Substitutions in a minibinder against a GntR-type HTH protein

The target is an HTH gntR-type domain-containing protein: MELIISNSSSKPIYEQITSQIKAQIIAGQLAEGEQLPSIRALANSLRVSAITTKRAYADLESQGFIETVQGKGSFVAGGNKELIREEHLREIEGHLSRAVEAGRDLGLEPAELREMLDLLLDQDE

The starting design is a 65-residue minibinder: SNNRRKARNAKEYYDKFMYYYEKGDYEKENKYLDKFLEVAGVDDDFFDTPQDLLDYMAAFVAALQ

This is the structural model for those sequences.
């Protein structure tokens, strides 16, 4: 598991950790049941506070991406397919919302925006 | 007694943890967090959130005074 933390990012460090771990779970780089580093090991590796990594793991567990077994460690949660799908759907809705807002700012008719989407959906990629 | 020794050690580690946490010295912060957890006899996975951990440490020290 490789994480890249930027102190110059506008995102809090704990959010940089959560988003990158989620991305690796969704991409299949971290498999169901795979053990994550301990909070202390990750904090040392990233040169960050263990409090920050605790926050990140707590957030991931609250979202259902990982499970913690007291005394054993933290593991990629099973049954992630529905959770992964929901996260992808939220991302898609975010992109569509931004496109709709941009279209309204330009005065596009809704039919024009639908045609643009249809053309994108028909692309052979 | 062992309780007085634990109280002295726990308070020392908590005070140092808070000091280095405020200074942003993550290495010493993590060191004294580890020492506190060892004296308290709990692991960091005992707590659900960072705030639960911080609250526990403060309450542990307060109960020993």
């Amino acid at each position: 598991m490789e994480l890249i933390i930027s102190n110059s990012s506008s995102k809090p460090i704990y959010e940089q950790i959560t988003s990158q771990i989620k991305a690796q779970i969704i991409a299949g780089q971290l498999a169901e049941g795979e053990q994550l580093p301990s909070i202390r090991a990750l904090a040392n590796s990233l040169r960050v506070s263990a409090i920050t990594t605790k926050r990140a793991y707590a957030d991931l567990e609250s979202q259902g991406f990982i499970e913690t077994v007291q005394g054993k460690g933290s593991f990629v949660a099973g049954g992630n397919k529905e959770l992964i799908r929901e996260e992808h759907l939220r991302e898609i809705e975010g992109h569509l919302s931004r496109a709709v807002e941009a279209g309204r700012d330009l005065g596009l008719e809704p039919a024009e925006l639908r045609e643009m989407l249809d053309l994108l959906l028909d692309q052979d990629e | 007694s062992n309780n007085r020794r634990k109280a002295r050690n726990a308070k020392e580690y908590y005070d140092k943890f808070m000091y280095y946490y405020e200074k942003g010295d993550y290495e010493k912060e993590n060191k004294y967090l580890d020492k506190f957890l060892e004296v308290a006899g709990v692991d960091d996975d005992f707590f659900d959130t960072p705030q639960d951990l911080l609250d526990y440490m403060a309450a542990f020290v307060a109960a020993l005074q």

The site on the target comprises I39, R40, A43, A50, I51, K54, R55 and A58 in helices, T68 and G73 in strands, and R47, V48, S49 and Q70 in loops. All structures and binding outcomes here are computed predictions, not assay results.

Each trial makes one substitution in the reference, meaning the best binder so far. The first reference is the starting design, which cannot be placed reliably on the target.

Trial 1. How should the F17Y variant rank against the reference in binding the target?

Prediction: Below the reference. The substitution adds a hydroxyl to an aromatic ring in the binder's first helix. Neither version has a dependable pose, so contacts cannot explain the drop. F17 stays.

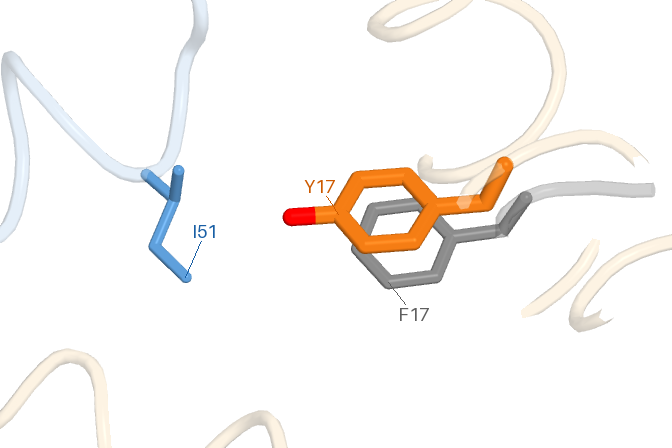
F17Y beside target I51, with the old side chain gray, the new one orange and the target's residues blue. These views use one predicted model apiece and draw its polar contacts as dashes; the description keeps to bonds found in a majority of the models.

Trial 2. How does the D48K variant stack up against the reference on binding?

Prediction: Far ahead of it. The binder now takes a well-defined pose, with its loop residue K48 forming a salt bridge to target E61. Reversing the charge plausibly turns repulsion from that glutamate into attraction. D48K is carried forward.

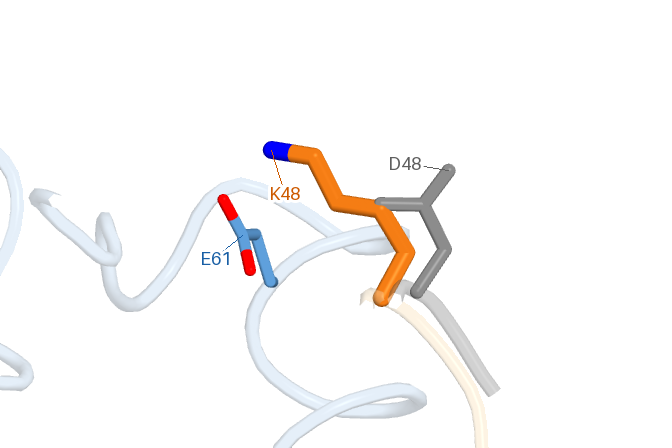
D48K with target E61.

Trial 3. Does L33R reduce the binder's affinity for the target?

Prediction: Yes, sharply. L33, in the binder's second helix, only grazes target A50 and I51, yet with arginine the pose becomes uncertain. A long, charged side chain probably suits this nonpolar spot poorly, and it may also disturb the binder's own packing. L33 stays.

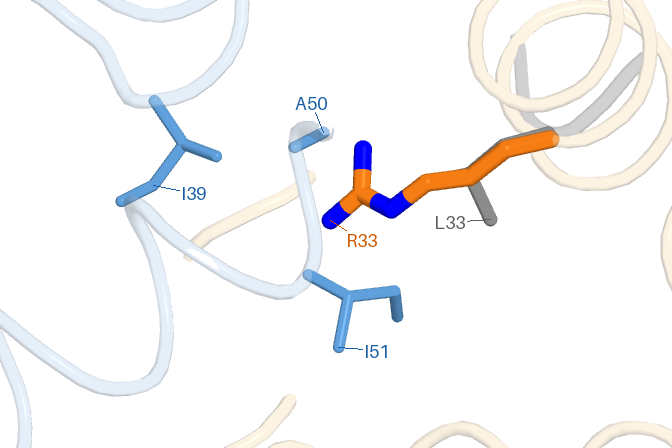
L33R near target I39, A50 and I51.

Trial 4. Does F46D reduce binding to the target?

Prediction: No, it increases it. In the binder's loop, F46 rests against target Q70, whereas D46 hydrogen-bonds to it. Binder L53 also gains contact with target K54. The glutamine's amide may be better served by a polar partner than by a ring. F46D joins D48K in the reference.

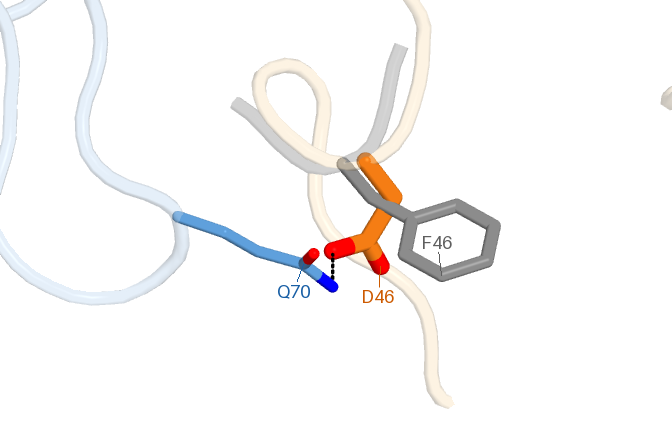
F46D beside target Q70.

Trial 5. Is the effect of D44E on interface affinity enhancing, neutral or detrimental?

Prediction: Neutral. Either acid at this binder loop position touches target I39, forms a salt bridge with target R40 and makes a backbone hydrogen bond to target K54. Binder D45 loses its hydrogen bond to the backbone of target G71, and binder L53 leaves target K54, at no evident net cost. D44 stays.

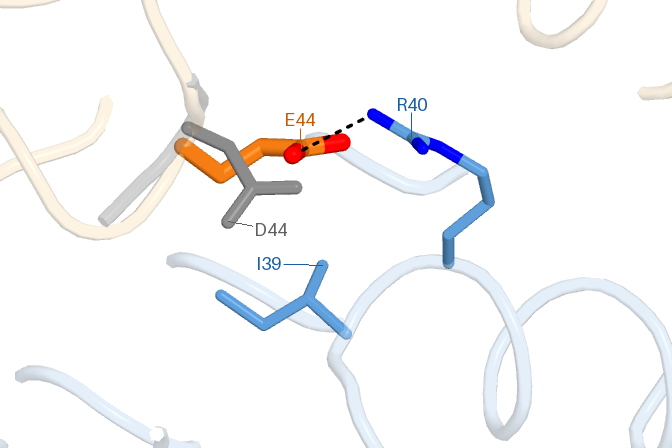
D44E with target I39 and R40.

Trial 6. Would the F47Y variant bind the target less well than the reference?

Prediction: Yes, less well. This binder loop residue keeps its backbone hydrogen bond to target K54. Binder D34 and P50 gain contact with target R40 and I51 respectively, and binder K48 regains a salt bridge to target E61 that the current reference lacks. Only the bridge from binder D43 to target R40 is lost, so the contacts do not readily explain the decline. F47 stays.

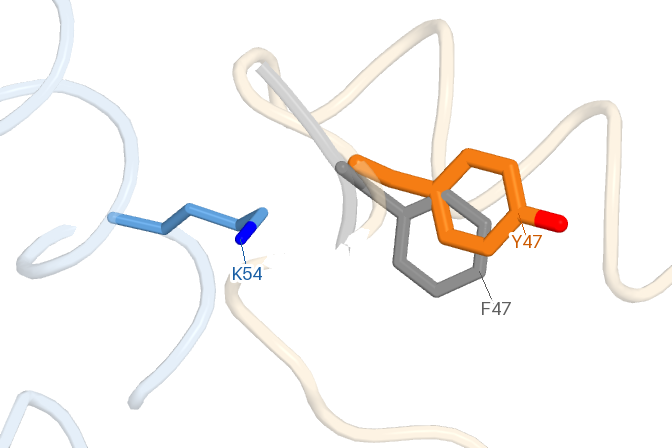
F47Y beside target K54.

Trial 7. Where should the K48Y variant rank against the reference in binding?

Prediction: Below it. In this reference, binder K48 only brushes target K54 and A58, while the tyrosine lies against target E61. With that acid nearby, a positive charge may help even without a steady salt bridge, which would fit lysine outranking both aspartate and tyrosine. K48 stays.

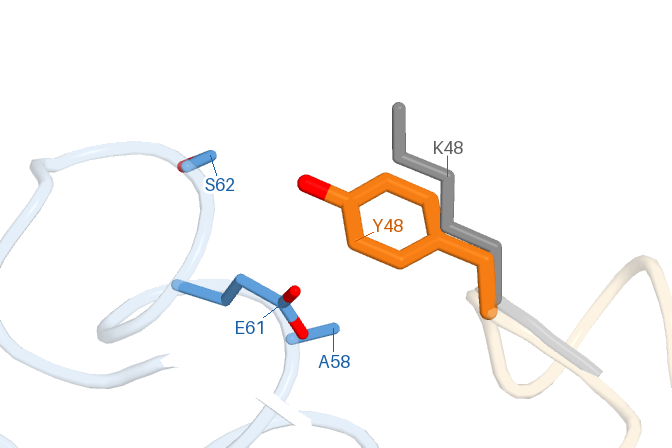
K48Y near target A58, E61 and S62.

Trial 8. How does the N30D variant compare with the reference on binding?

Prediction: Far behind it. From the binder's second helix, N30 hydrogen-bonds to the backbone of target V48 and A50 and sits against target S49 and A50. With aspartate, no reliable pose remains. Asparagine can both donate and accept hydrogen bonds, while the similarly shaped aspartate can only accept, so the lost donor and added charge are likely causes. N30 stays.

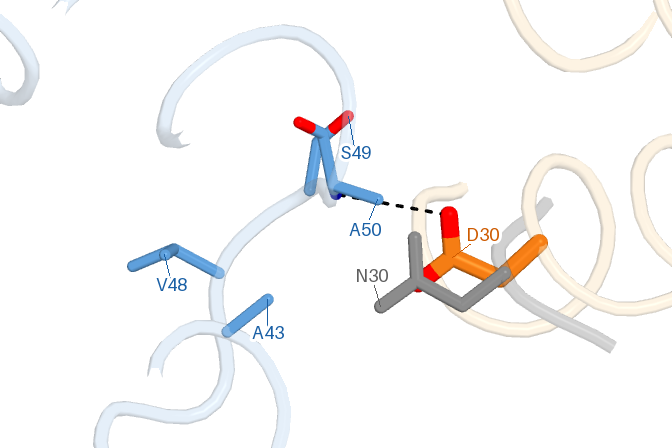
N30D with target A43, V48, S49 and A50.

Trial 9. Does E12R lower the binder's affinity for the target?

Prediction: Yes, greatly. Neither residue at this position in the binder's first helix makes lasting contact with the target, so the contacts offer no explanation. The charge reversal might unsettle the binder's fold or weaken its attraction to a site rich in basic residues. E12 stays.

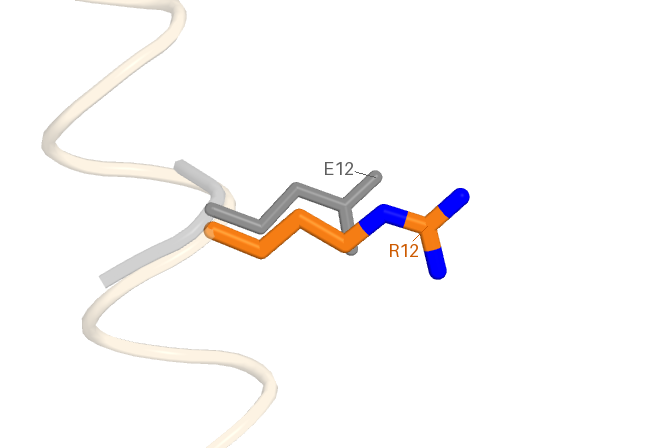
E12R, with no target residue close enough to be drawn.

Trial 10. Does D44I reduce binding to the target?

Prediction: No, it increases it. Binder I44 gives up the salt bridge to target R40, keeps the contact with target I39 and the backbone hydrogen bond to target K54, and now also packs against that lysine. Elsewhere, binder D34 gains packing against target R40, while binder D43, D45 and L53 lose their respective links to target R40, G71 and K54. A nonpolar side chain against the target's isoleucine and the lysine's hydrocarbon stem appears to be worth more than either acid's salt bridge. D44I is carried forward with F46D and D48K.

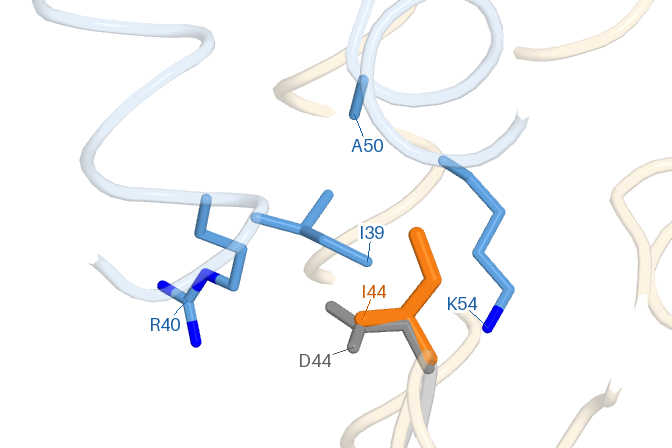
D44I among target I39, R40, A50 and K54.

Trial 11. How is the effect of P50D on affinity best classified: enhancing, neutral or detrimental?

Prediction: Neutral. Proline and aspartate both lie against target K54 and R55 from the binder's third helix, and the acid forms no salt bridge with either. Binder L33 and T49 gain packing against target I51 and A58 respectively, without a clear benefit. P50 stays.

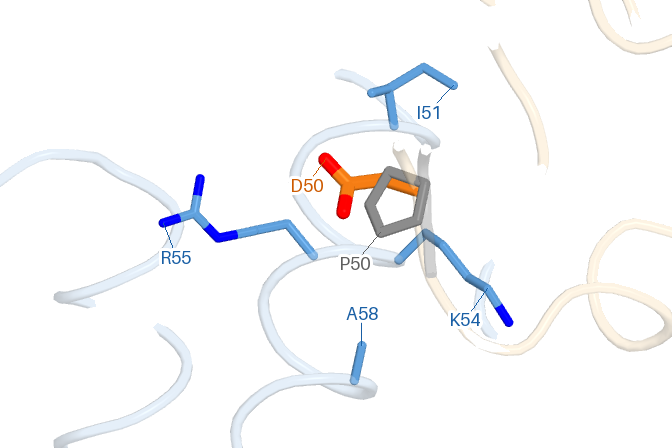
P50D near target I51, K54, R55 and A58.

Trial 12. Would the L54F variant bind less well than the reference?

Prediction: No, about as well. In the binder's third helix, L54 scarcely reaches target I51, while the larger phenylalanine makes fuller contact. Binder D45 loses its contact with target T68, which may offset the gain. L54 stays.

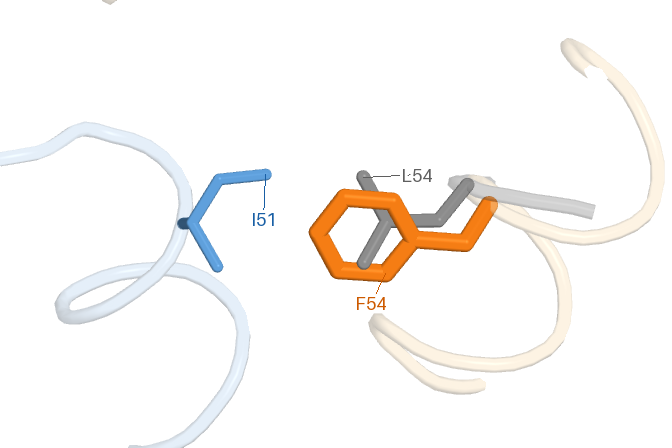
L54F beside target I51.

Trial 13. How should the D34N variant rank against the reference in binding?

Prediction: Level with the reference. D34, in the binder's second helix, both packs against target R40 and forms a salt bridge with it. Asparagine keeps only the packing, which suggests that the charge pair adds little. D34 stays.

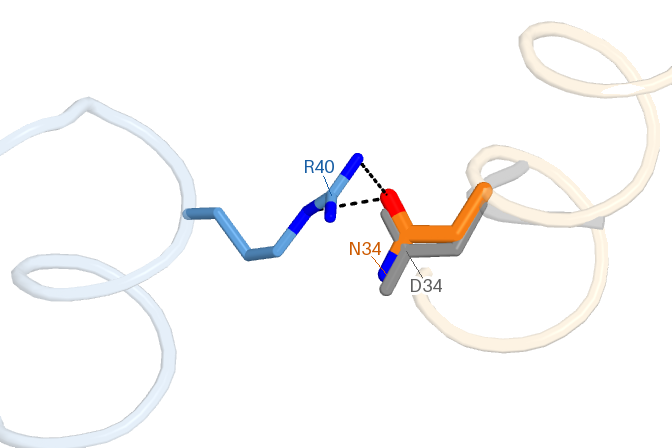
D34N with target R40.

Trial 14. How does the Y26E variant stack up against the reference on binding?

Prediction: Behind it. Y26, in the binder's second helix, covers the target loop residues R47, V48 and S49. Glutamate keeps the last two but loses the arginine, despite their opposite charges. A broad ring seems to fit this loop better than a flexible acid. Y26 stays.

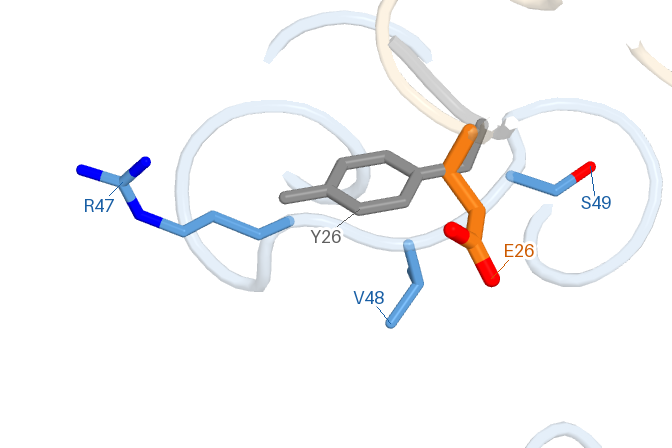
Y26E beside target R47, V48 and S49.

Trial 15. Does D34S reduce the binder's affinity for the target?

Prediction: No, it leaves it about as it is. The short serine only grazes target R40, giving up the aspartate's salt bridge and most of its packing. Together with D34N, this implies that neither contact is essential. D34 stays.

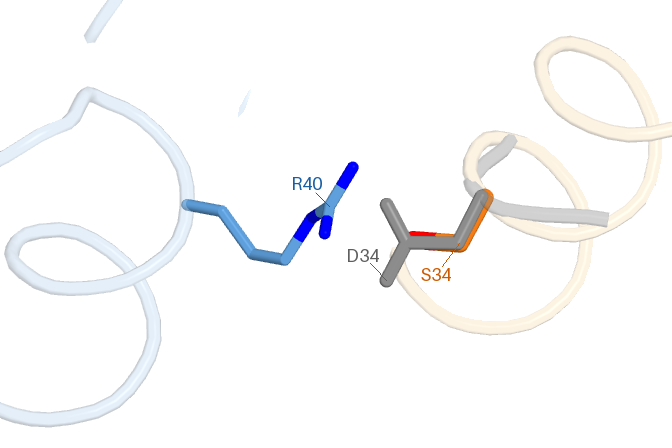
D34S with target R40.

Trial 16. Does T49H reduce binding to the target?

Prediction: No, binding holds. Threonine and histidine at this binder loop position both make only glancing contact with target K54 and A58, so there is probably little to gain or lose. T49 stays.

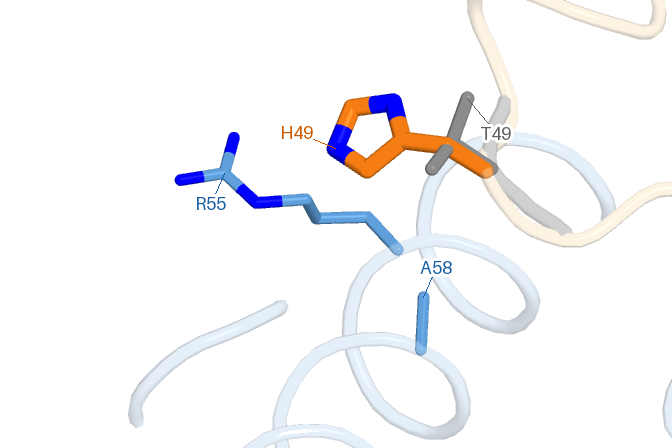
T49H near target R55 and A58.

Trial 17. Is E29R enhancing, neutral or detrimental for interface affinity?

Prediction: Strongly detrimental. E29, in the binder's second helix, hydrogen-bonds to target S49, and the arginine variant cannot be placed with confidence. Replacing an acceptor with a bulkier, positively charged donor probably breaks that bond and may crowd the target loop. E29 stays.

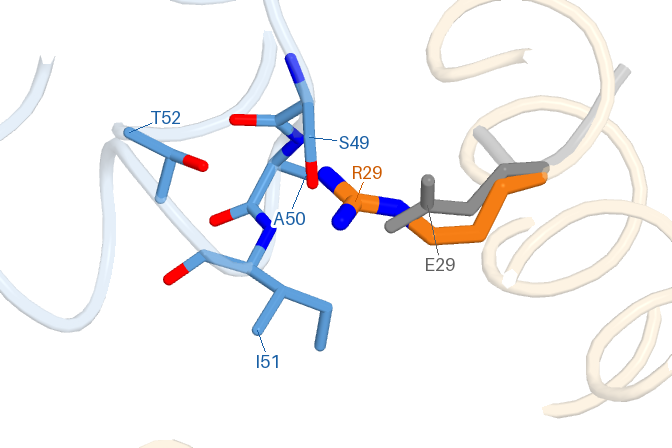
E29R laid onto the reference's pose, with target S49, A50, I51 and T52.

The best design in the series carries D44I, F46D and D48K, has a confidently modelled interface, and is predicted to bind far better than the start: SNNRRKARNAKEYYDKFMYYYEKGDYEKENKYLDKFLEVAGVDIDDFKTPQDLLDYMAAFVAALQ

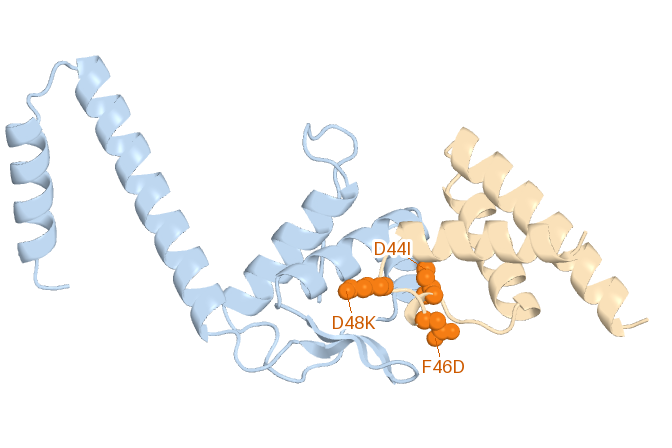
The whole final complex, with the target pale blue, the binder pale orange and the side chains that differ from the start as orange spheres.

The predictions favor a binder that meets the target's stretch from R47 to I51 with precise polar contacts surrounded by packing. On the binder, that means an amide at N30 for the target backbone, an acceptor at E29 for target S49, and an aromatic ring at Y26. Binder F17 and Y21 cover target I51, with the nonpolar L33 close by, although Y21 is untested.

In the binder's loop, the predictions favor a hydrophobic side chain at 44 against target I39 and K54, a small hydrogen-bond acceptor at 46 near target Q70, and a positive charge at 48 near target E61. Binder I44 and F47 also hold target K54 through backbone hydrogen bonds. Binder positions 34, 49, 50 and 54 tolerate the substitutions tried, with no clear gain.

The changes to avoid most, by these predictions, are arginine at binder positions 12, 29 or 33 and aspartate at 30 or 48, followed by tyrosine at 17, 47 or 48 and glutamate at 26. Although the site is rich in basic residues, adding acids is no general route to better predicted binding, and each side chain has to suit its immediate neighbors.